The target is a cytochrome c domain-containing protein from Alphaproteobacteria.

Target sequence: MPEAFDVAQGEDLYIENCAACHGANLEGQPDWRSPGPNGVLPAPPHDETGHTWHHRDGVLFDYTKLGGDATLALQGVVFQSGMPGFGDQLSDAEIWNIIAYIKSTWPERQRAVQAERSAAQRQREGN

Starting minibinder sequence: PPYPFEEMSDEELLAKFRKVKKLMYSLSPEWLSYDESEIFQLAAEVIKRGNKDAEKIAQEYLNI

Predicted complex (target, then binder):
């Protein structure tokens, strides 16, 4: 994650690119825990009630840039995701600003735990 | 190294997944120590085995 980011731009980009699916209040779709007719899950919350804060920064970035299918394939996992990649529409810096905005909405404890987990995973992956 | 989840019995796999699920909602040091790649592989194997309750939770974890 870069040292400098723009949370205000991240909020604007979230509203423009993410909120239609993830909700203007980061609440996700109704019944997000239930697969749709094609077996694909609806967009989950990005607030503390979902799983976003359980994942490290690199995963959040890759999921946004590459989409869910491609990100999980990097881990050797086959998963049918409804999340598209935004790398052709958004720069890396813009994607990090969106992530910074999402994190800014979390309670302090969840934000701190996610940051510690991101740091611990970087340590395991070779510093 | 590869994780041996494919060789686990359904019972052993489900027990391990339930432990990880419980830890996900804790703010404890034990959760911080789990390798994310291990959790992804565990979730994928749970989905492959088709236990309906566990599969749903694993899919939720993978769906960001």
């Amino acid at each position: 994650m870069p040292e400098a980011f723009d949370v205000a731009q991240g909020e604007d980009l979230y509203i423009e690119n993410c909120a239609a699916c993830h909700g203007a209040n980061l609440e996700g779709q109704p019944d997000w825990r239930s697969p749709g007719p094609n077996g694909v899950l609806p967009a989950p919350p990005h607030d503390e009630t979902g799983h976003t804060w359980h994942h490290r920064d690199g995963v959040l970035f890759d999921y946004t840039k590459l989409g869910g299918d491609a990100t999980l394939a990097l881990q050797g996992v086959v998963f049918q995701s409804g999340m598209p990649g935004f790398g052709d529409q958004l720069s890396d810096a813009e994607i990090w600003n969106i992530i910074a905005y999402i994190k800014s909405t979390w309670p302090e404890r969840q934000r701190a735990v996610q940051a510690e987990r991101s740091a611990a995973q970087r340590q395991r992956e070779g510093n | 190294p590869p994780y041996p989840f494919e060789e686990m019995s359904d019972e052993e796999l489900l027990a391990k997944f339930r432990k990880v699920k419980k830890l996900m909602y804790s703010l404890s040091p034990e959760w911080l120590s789990y390798d994310e790649s291990e959790i992804f592989q565990l979730a994928a194997e749970v989905i492959k085995r088709g236990n309906k309750d566990a599969e749903k939770i694993a899919q939720e974890y993978l769906n960001i």

All structures and binding outcomes here are computational estimates, and none has been measured.

## Candidate 1: W31Y+S33A

Both substitutions fall in the binder's second helix. Trp31 rests against target His54 and Arg117, with a backbone hydrogen bond to the latter, while the backbone of Ser33 bonds to target Arg124. Per the model, W31Y+S33A probably boosts affinity over the starting design, and it becomes the current lead.

Tyr31 keeps the Arg117 packing, and Ala33 only grazes Arg124. Binder Leu32 now reaches target Ala120, although binder Glu36 loses its bonds to target His55 and Arg56. Smaller side chains may let the helix settle differently, but neither can be credited alone.

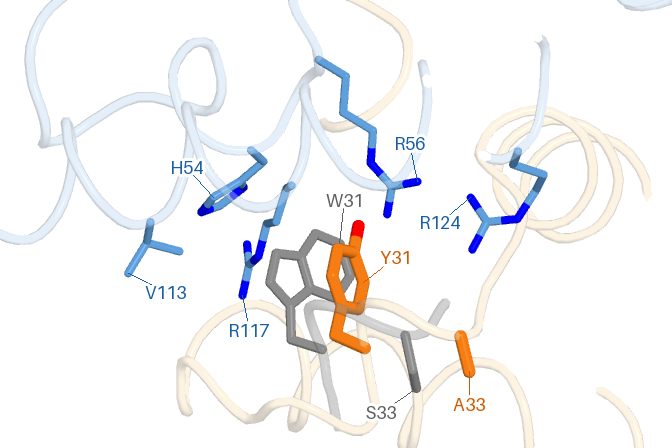
W31Y+S33A near target His54, Arg117 and Arg124, with old side chains in gray, new ones in orange and target residues in blue. Only one of the repeated predictions is pictured each time, with dashes for its possible hydrogen bonds; the discussion ignores those that don't recur across predictions.

## Candidate 2: M24Y+D35W+Q41S+I64V

Binder Met24 contacts target His54 and Arg117, and Asp35 hydrogen-bonds to target Gln121. Binder Gln41 bonds to the target backbone at Gln75, while the terminal Ile64 lies against target His55 and Tyr63. Put simply, these substitutions are predicted to make the binder stick far less tightly, and they are dropped.

The model cannot place this variant reliably, so there are no new contacts to explain the loss.

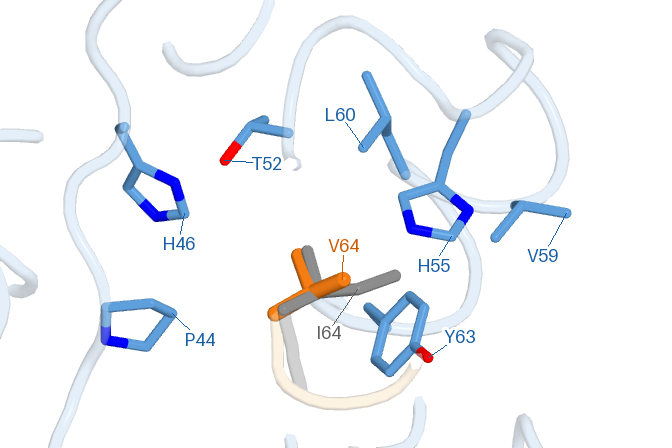
I64V among target His55, Leu60 and Tyr63.

## Candidate 3: A44G

Ala44, in the binder's third helix, sets its methyl group against target Val77. The A44G variant is expected to bind less tightly than the current lead, which stays in place.

Gly44 hardly reaches Val77, although binder Glu36 regains its bonds to target His55 and Arg56. Glycine removes a small hydrophobic contact and tends to loosen helices, costs that may depend on the surrounding sequence.

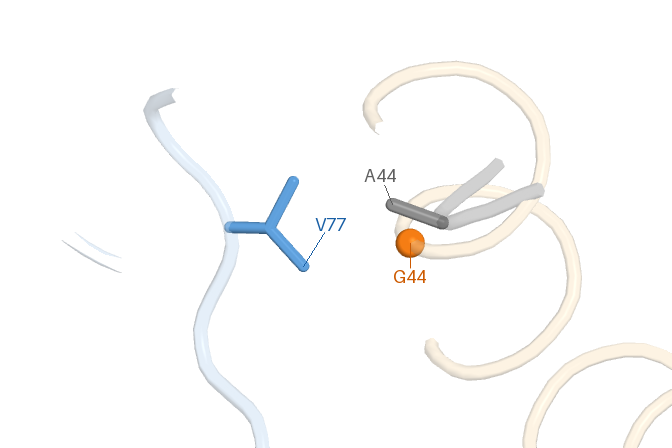
A44G beside target Val77.

## Candidate 4: A33L

Binder Ala33 makes only glancing contact with target Arg124. Per the model, A33L probably leaves affinity about the same, so alanine is retained.

Leu33 hydrogen-bonds to Arg124 through its backbone. That bond needs no particular side chain, which may be why the added bulk gains nothing.

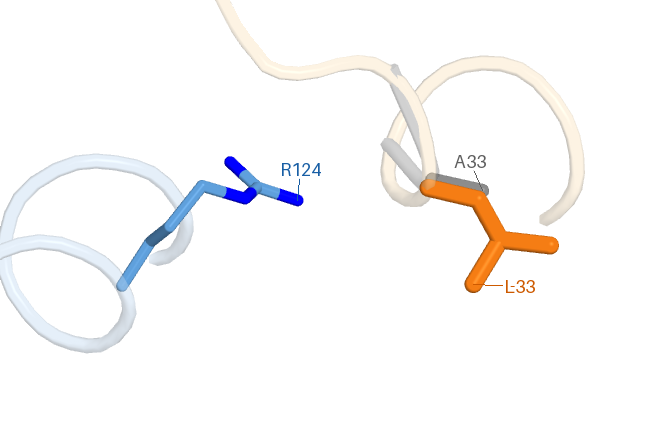
A33L beside target Arg124.

## Candidate 5: F40I

Phe40, in the binder's third helix, spreads across target His55, Val59, Leu72 and Gln75. In short, F40I is predicted to make the binder stick more tightly, and it is carried forward.

Ile40 keeps only the Gln75 contact. However, binder Glu36 now presses against target His55 and hydrogen-bonds to it, and the backbone of binder Tyr31 bonds to target Arg56. Removing the ring plausibly gives these residues room to fit, so a side chain that touches more is not always preferable.

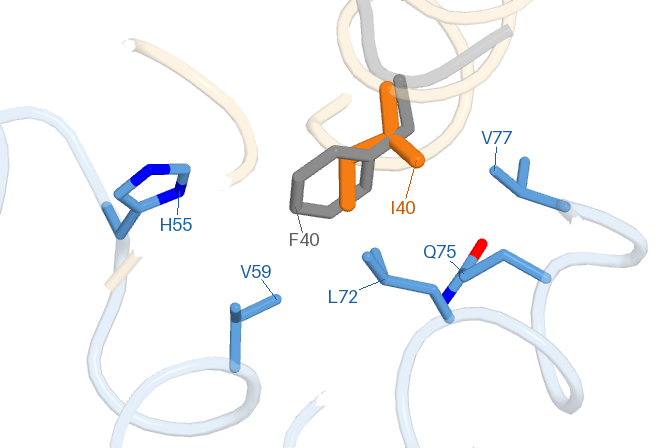
F40I with target His55, Val59, Leu72 and Gln75.

## Candidate 6: L32F+A33R

Binder Leu32 lies along a target helix at Glu116, Arg117 and Ala120, and the backbone of Ala33 now bonds to target Arg124. The L32F+A33R variant is computed to bind less tightly than the current lead and is set aside.

Phe32 loses Ala120 but gains a backbone bond to Arg124, which Arg33 scarcely touches. Binder Asp35 also stops leaning on Arg124. The ring may fit the helix poorly, or the new arginine may repel the target's.

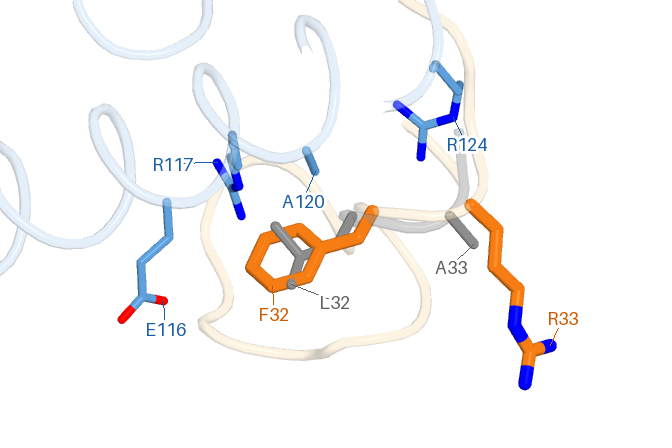
L32F+A33R along target Glu116, Arg117, Ala120 and Arg124.

## Candidate 7: I40A+I47L+E60Q+Y61F

Binder Ile40 touches target Gln75, and Ile47 brushes target Phe79. In the binder's fourth helix, Glu60 meets target Trp32 and forms a salt bridge with target Arg33, while Tyr61 contacts target His55. According to the model, this combination probably lowers affinity sharply, so it is not kept.

Ala40 still reaches Gln75, and Leu47 sits against Phe79. Gln60 trades the salt bridge for a bond to the Arg33 backbone, and Phe61 nearly loses His55. Lost charge pairing and looser histidine contact are plausible causes, but the effects cannot be separated.

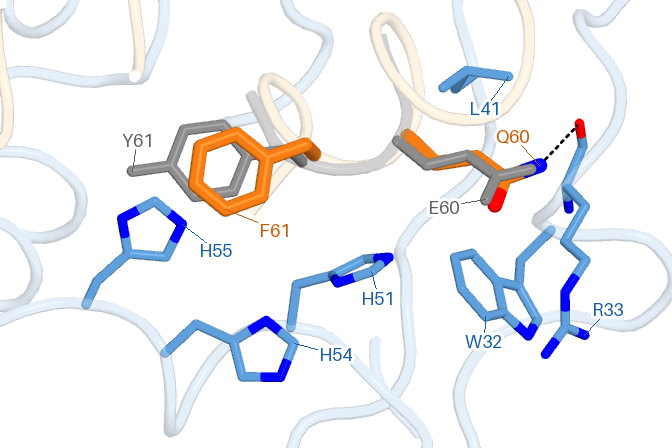
E60Q+Y61F near target Trp32, Arg33, His51 and His55.

## Candidate 8: M24Y+S28D+D35Y+E36Q

Binder Met24 contacts target His54 and Arg117, and Ser28 skims that arginine. Binder Asp35 bonds to target Gln121, while Glu36 hydrogen-bonds to target His55 and the Arg56 backbone. Put simply, the modelled binder sticks far less tightly with these substitutions, and the current lead stands.

Tyr24 stays on His54 but loses the Arg117 bond, and Asp28 remains peripheral. Tyr35 gives up the Gln121 bond, whereas Gln36 preserves the hydrogen bonds of glutamate. Removing negative charge near target Arg56 and Arg124 may contribute to the loss.

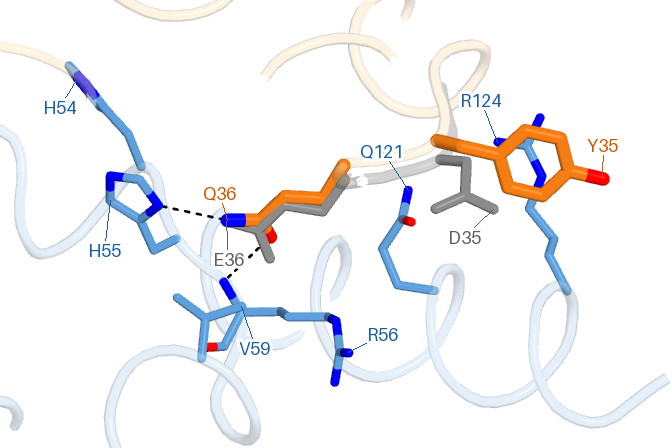
D35Y+E36Q with target His55, Arg56, Gln121 and Arg124.

## Candidate 9: K22R+A43S+Q59M+N63Q

Binder Lys22 and Ala43 have no lasting contact with the target. Binder Gln59 touches target Phe79, while Asn63 meets target Leu41 and Phe79 and bonds to the Pro42 backbone. This variant is predicted to bind more tightly than the current lead and replaces it.

Arg22 and Ser43 remain off the interface, and Met59 covers Leu41 as well as Phe79. Gln63 exchanges the Pro42 bond for hydrogen bonds to target Tyr63, Ser81 and the Leu41 backbone. Methionine's hydrophobicity and glutamine's longer reach are the likeliest explanations, though neither is tested alone.

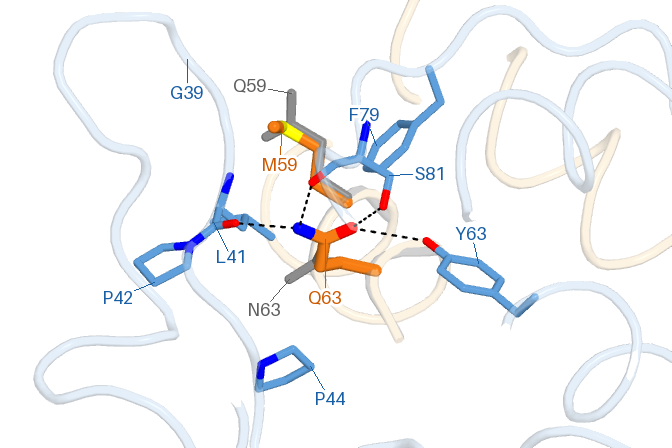
Q59M+N63Q among target Leu41, Tyr63, Phe79 and Ser81.

## Candidate 10: A33W+D35Q

Binder Ala33 bonds through its backbone to target Arg124. In the following loop, Asp35 leans on the same arginine and hydrogen-bonds to target Gln121. Per the model, A33W+D35Q probably lowers affinity, and it is discarded.

Both new residues keep their Arg124 contacts, but Gln35 loses the Gln121 bond. Since position 33 tolerates leucine, suspicion falls on the missing aspartate, although tryptophan may carry its own cost.

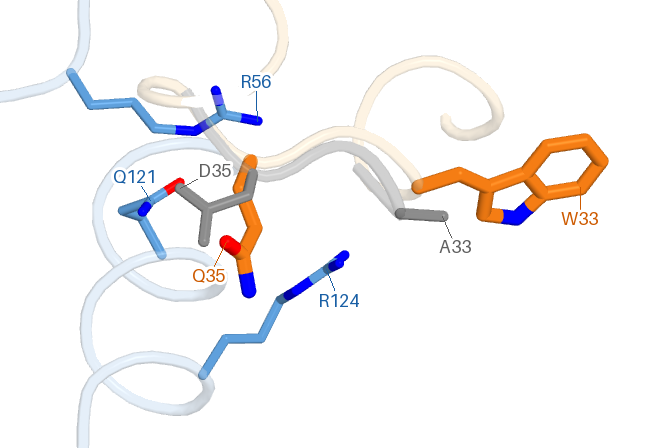
A33W+D35Q near target Arg56, Gln121 and Arg124.

## Candidate 11: Y34F+A44G

Tyr34, in a binder loop, makes backbone hydrogen bonds to target Arg56 and Arg124, and binder Ala44 touches target Val77. In plain terms, Y34F+A44G is expected to make the binder stick more tightly, and both substitutions join the current lead.

Phe34 keeps only the Arg56 bond, Gly44 nearly loses Val77, and binder Gln41 settles against target Gln75. These contacts do not readily explain the gain. A44G alone is unfavorable in candidate 3, so either Y34F outweighs it or the changed surroundings now suit glycine.

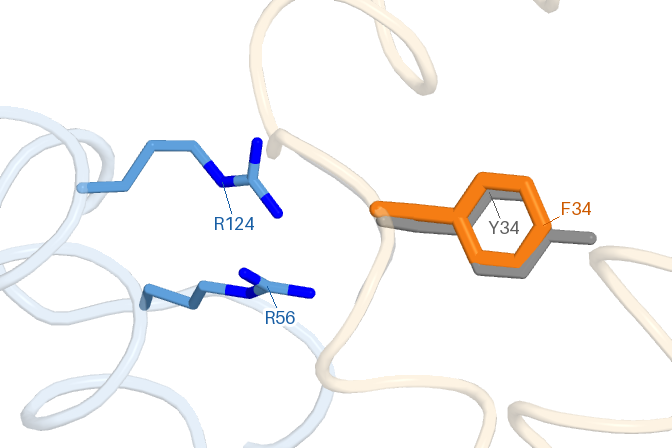
Y34F with target Arg56 and Arg124.

## Candidate 12: L62R

Leu62, in the binder's fourth helix, nestles against target Leu72 and Phe79, and its backbone bonds to target Tyr63. The L62R variant is computed to bind far less tightly than the current lead, so leucine stays.

No dependable arrangement of the complex emerges. The likely problem is that a long, charged side chain must shed water to occupy a hydrophobic patch that offers little in return.

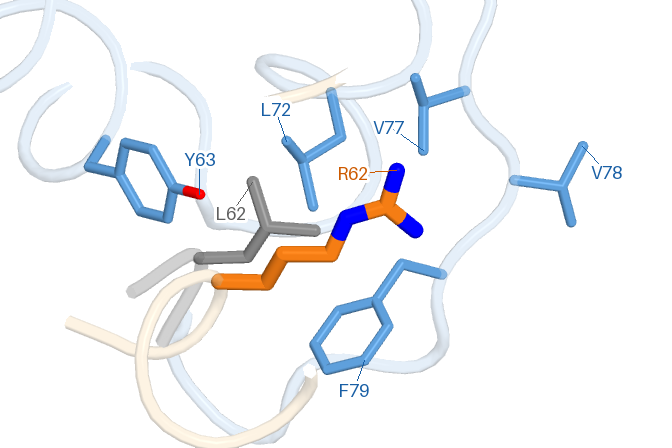
L62R near target Tyr63, Leu72 and Phe79.

## Candidate 13: E36D+S37H

Early in the binder's third helix, Glu36 contacts target His55, Arg56, Val59 and Gln121, and Ser37 hydrogen-bonds to target Gln75. The model suggests that E36D+S37H probably lowers affinity greatly, and the pair is dropped.

Asp36 holds His55 and Arg56 but loses Val59 and Gln121, while His37 still bonds to Gln75. Binder Met24 and Leu32 lose contacts with target Arg117 and Ala120, respectively. The shorter acid may pull the binder out of position, and histidine may add crowding.

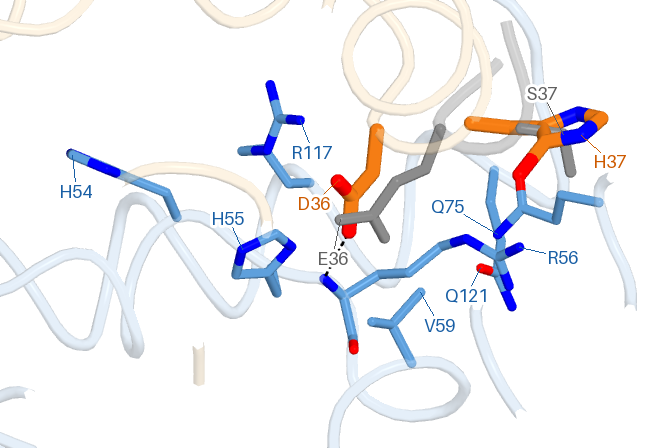
E36D+S37H with target His55, Arg56, Val59, Gln75 and Gln121.

## Candidate 14: E36D+I47L

Binder Glu36, seated against target His55, Arg56 and Val59, now changes together with Ile47, which rests on target Phe79. Put simply, E36D+I47L is predicted to make the binder stick much less tightly, leaving the current lead unchanged.

Leu47 preserves the Phe79 contact. Asp36 again loses target Val59 and Gln121, and the same losses recur at binder Met24 and Leu32. This repetition suggests that glutamate's length matters, although E36D is never tested alone.

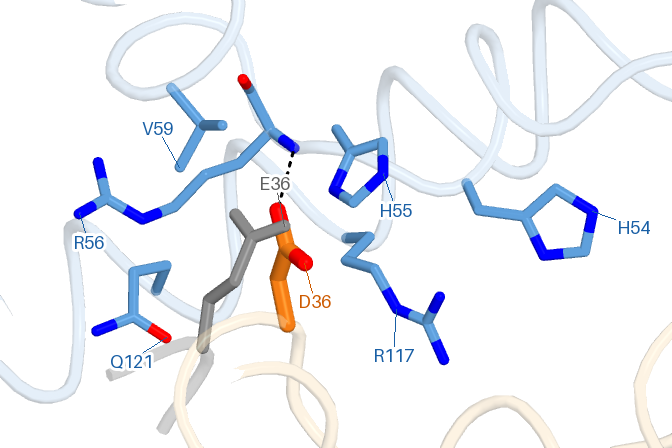
E36D among target His55, Arg56, Val59 and Arg117.

## Candidate 15: M24W

Met24, in the binder's first helix, lies against target His54 and bonds through its backbone to target Arg117. The M24W variant is expected to bind less tightly than the current lead and is not adopted.

Trp24 keeps those contacts and adds target His51, so the contacts do not explain the decline. Flexible methionine may simply fit here with less strain than a rigid ring.

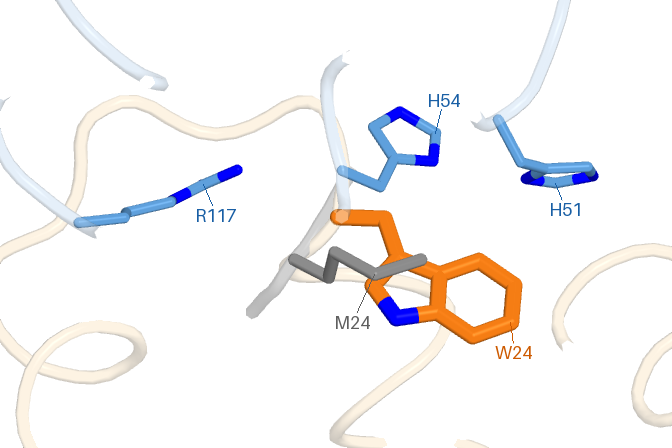
M24W beside target His51, His54 and Arg117.

## Candidate 16: L27H+Y31V

Leu27, in a binder loop, tucks against target Trp53, Arg109 and Val113. Binder Tyr31 rests on target Arg117 and makes a backbone bond to target Arg56. Per the model, L27H+Y31V probably lowers affinity, so neither substitution is kept.

His27 retains its neighbors and adds a hydrogen bond to Arg109, while Val31 keeps Arg117 but loses the Arg56 bond. Polar histidine may suit the greasy patch less well, and valine is generally a poor helix former.

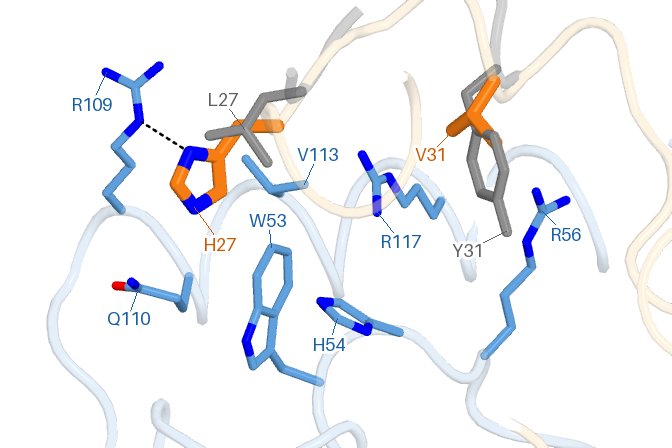
L27H+Y31V with target Trp53, Arg56, Arg109, Val113 and Arg117.

## Candidate 17: S37I

Binder Ser37 offers its hydroxyl to target Gln75 in a hydrogen bond. In short, S37I makes the modelled binder stick far less tightly, and serine remains.

Ile37 touches Gln75, but its side chain cannot hydrogen-bond. Binder Gln41 also shifts its bond from the Gln75 side chain to the backbone. A bulky nonpolar group apparently disrupts this compact polar arrangement.

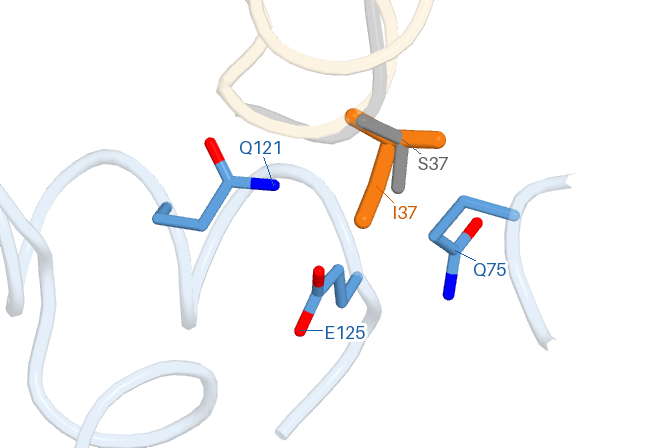
S37I near target Gln75, Gln121 and Glu125.

## Candidate 18: I40G

Binder Ile40 sits against target Gln75, a helical turn from binder Ser37. The I40G variant is predicted to bind far less tightly than the current lead and is set aside.

Gly40 only skims target Gln75 and Val77, and binder Ser37 and Gln41 both lose their bonds to the Gln75 side chain. Taken with F40I, this suggests that the position needs enough bulk to support the helix and its neighbors without crowding them.

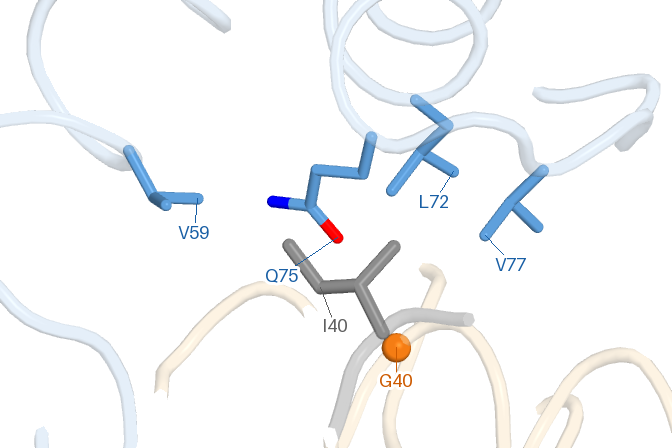
I40G with target Val59, Leu72, Gln75 and Val77.

## Candidate 19: M24Y+Y25A+F34M+I40L

Binder Met24 and Tyr25 both touch target His54, and Tyr25 also meets target His51. The backbone of binder Phe34 bonds to target Arg56, and Ile40 rests on target Gln75. Per the model, this combination probably lowers affinity steeply, and the current lead is retained.

Tyr24 hydrogen-bonds to both histidines, but Ala25 loses touch with the target. Met34 moves its backbone bond to target Arg124, and Leu40 keeps Gln75. Losing the Tyr25 ring may matter, along with reduced packing at binder Leu27 and Leu32, but no single cause is isolated.

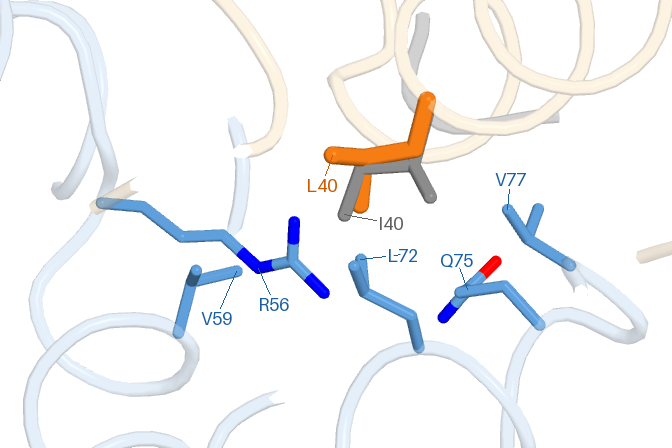
I40L near target Val59, Leu72 and Gln75.

## What this target wants from a binder

The best design overall is candidate 11, which carries K22R+W31Y+S33A+Y34F+F40I+A43S+A44G+Q59M+N63Q. It is predicted to bind far more tightly than the starting design, with a confidently modelled interface.

Final sequence: PPYPFEEMSDEELLAKFRKVKRLMYSLSPEYLAFDESEIIQLSGEVIKRGNKDAEKIAMEYLQI

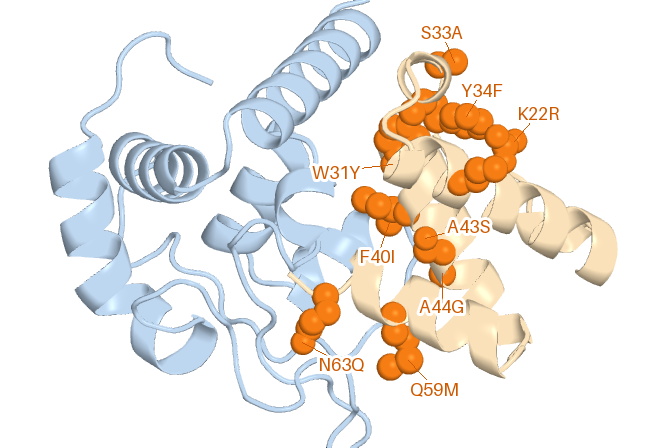
The final complex, with the target in pale blue, the binder in pale orange and side chains that differ from the start as orange spheres.

At the center of the interface, the predictions favor closely fitted polar residues. Binder Glu36 reaches target His55, Arg56 and Val59, binder Asp35 meets target Gln121 and Arg124, and the binder's small Ser37 bonds to target Gln75. Beside them, position 40 fares better with a medium-sized isoleucine than with phenylalanine or glycine.

On one flank, the predictions favor hydrophobic Met59 and Leu62 on the binder, covering target Leu41, Leu72 and Phe79. Binder Gln63 supplies hydrogen bonds there, Tyr61 rests on target His55, and Glu60 pairs with target Arg33. On the other flank, they favor binder Met24 and Tyr25 against target His54, Leu27 against target Trp53 and Val113, and Tyr31 and Leu32 along target Arg117. Many of these preferences come from grouped substitutions and remain tentative.

The clearest things to avoid, each predicted to weaken binding on its own, are arginine at binder position 62, isoleucine at 37, glycine at 40 and, less severely, tryptophan at 24. Combinations that shorten or neutralize binder Glu36, or replace Asp35, are also disfavored. Throughout, the predictions favor side chains whose size and polarity fit the site over those that merely touch more of the target.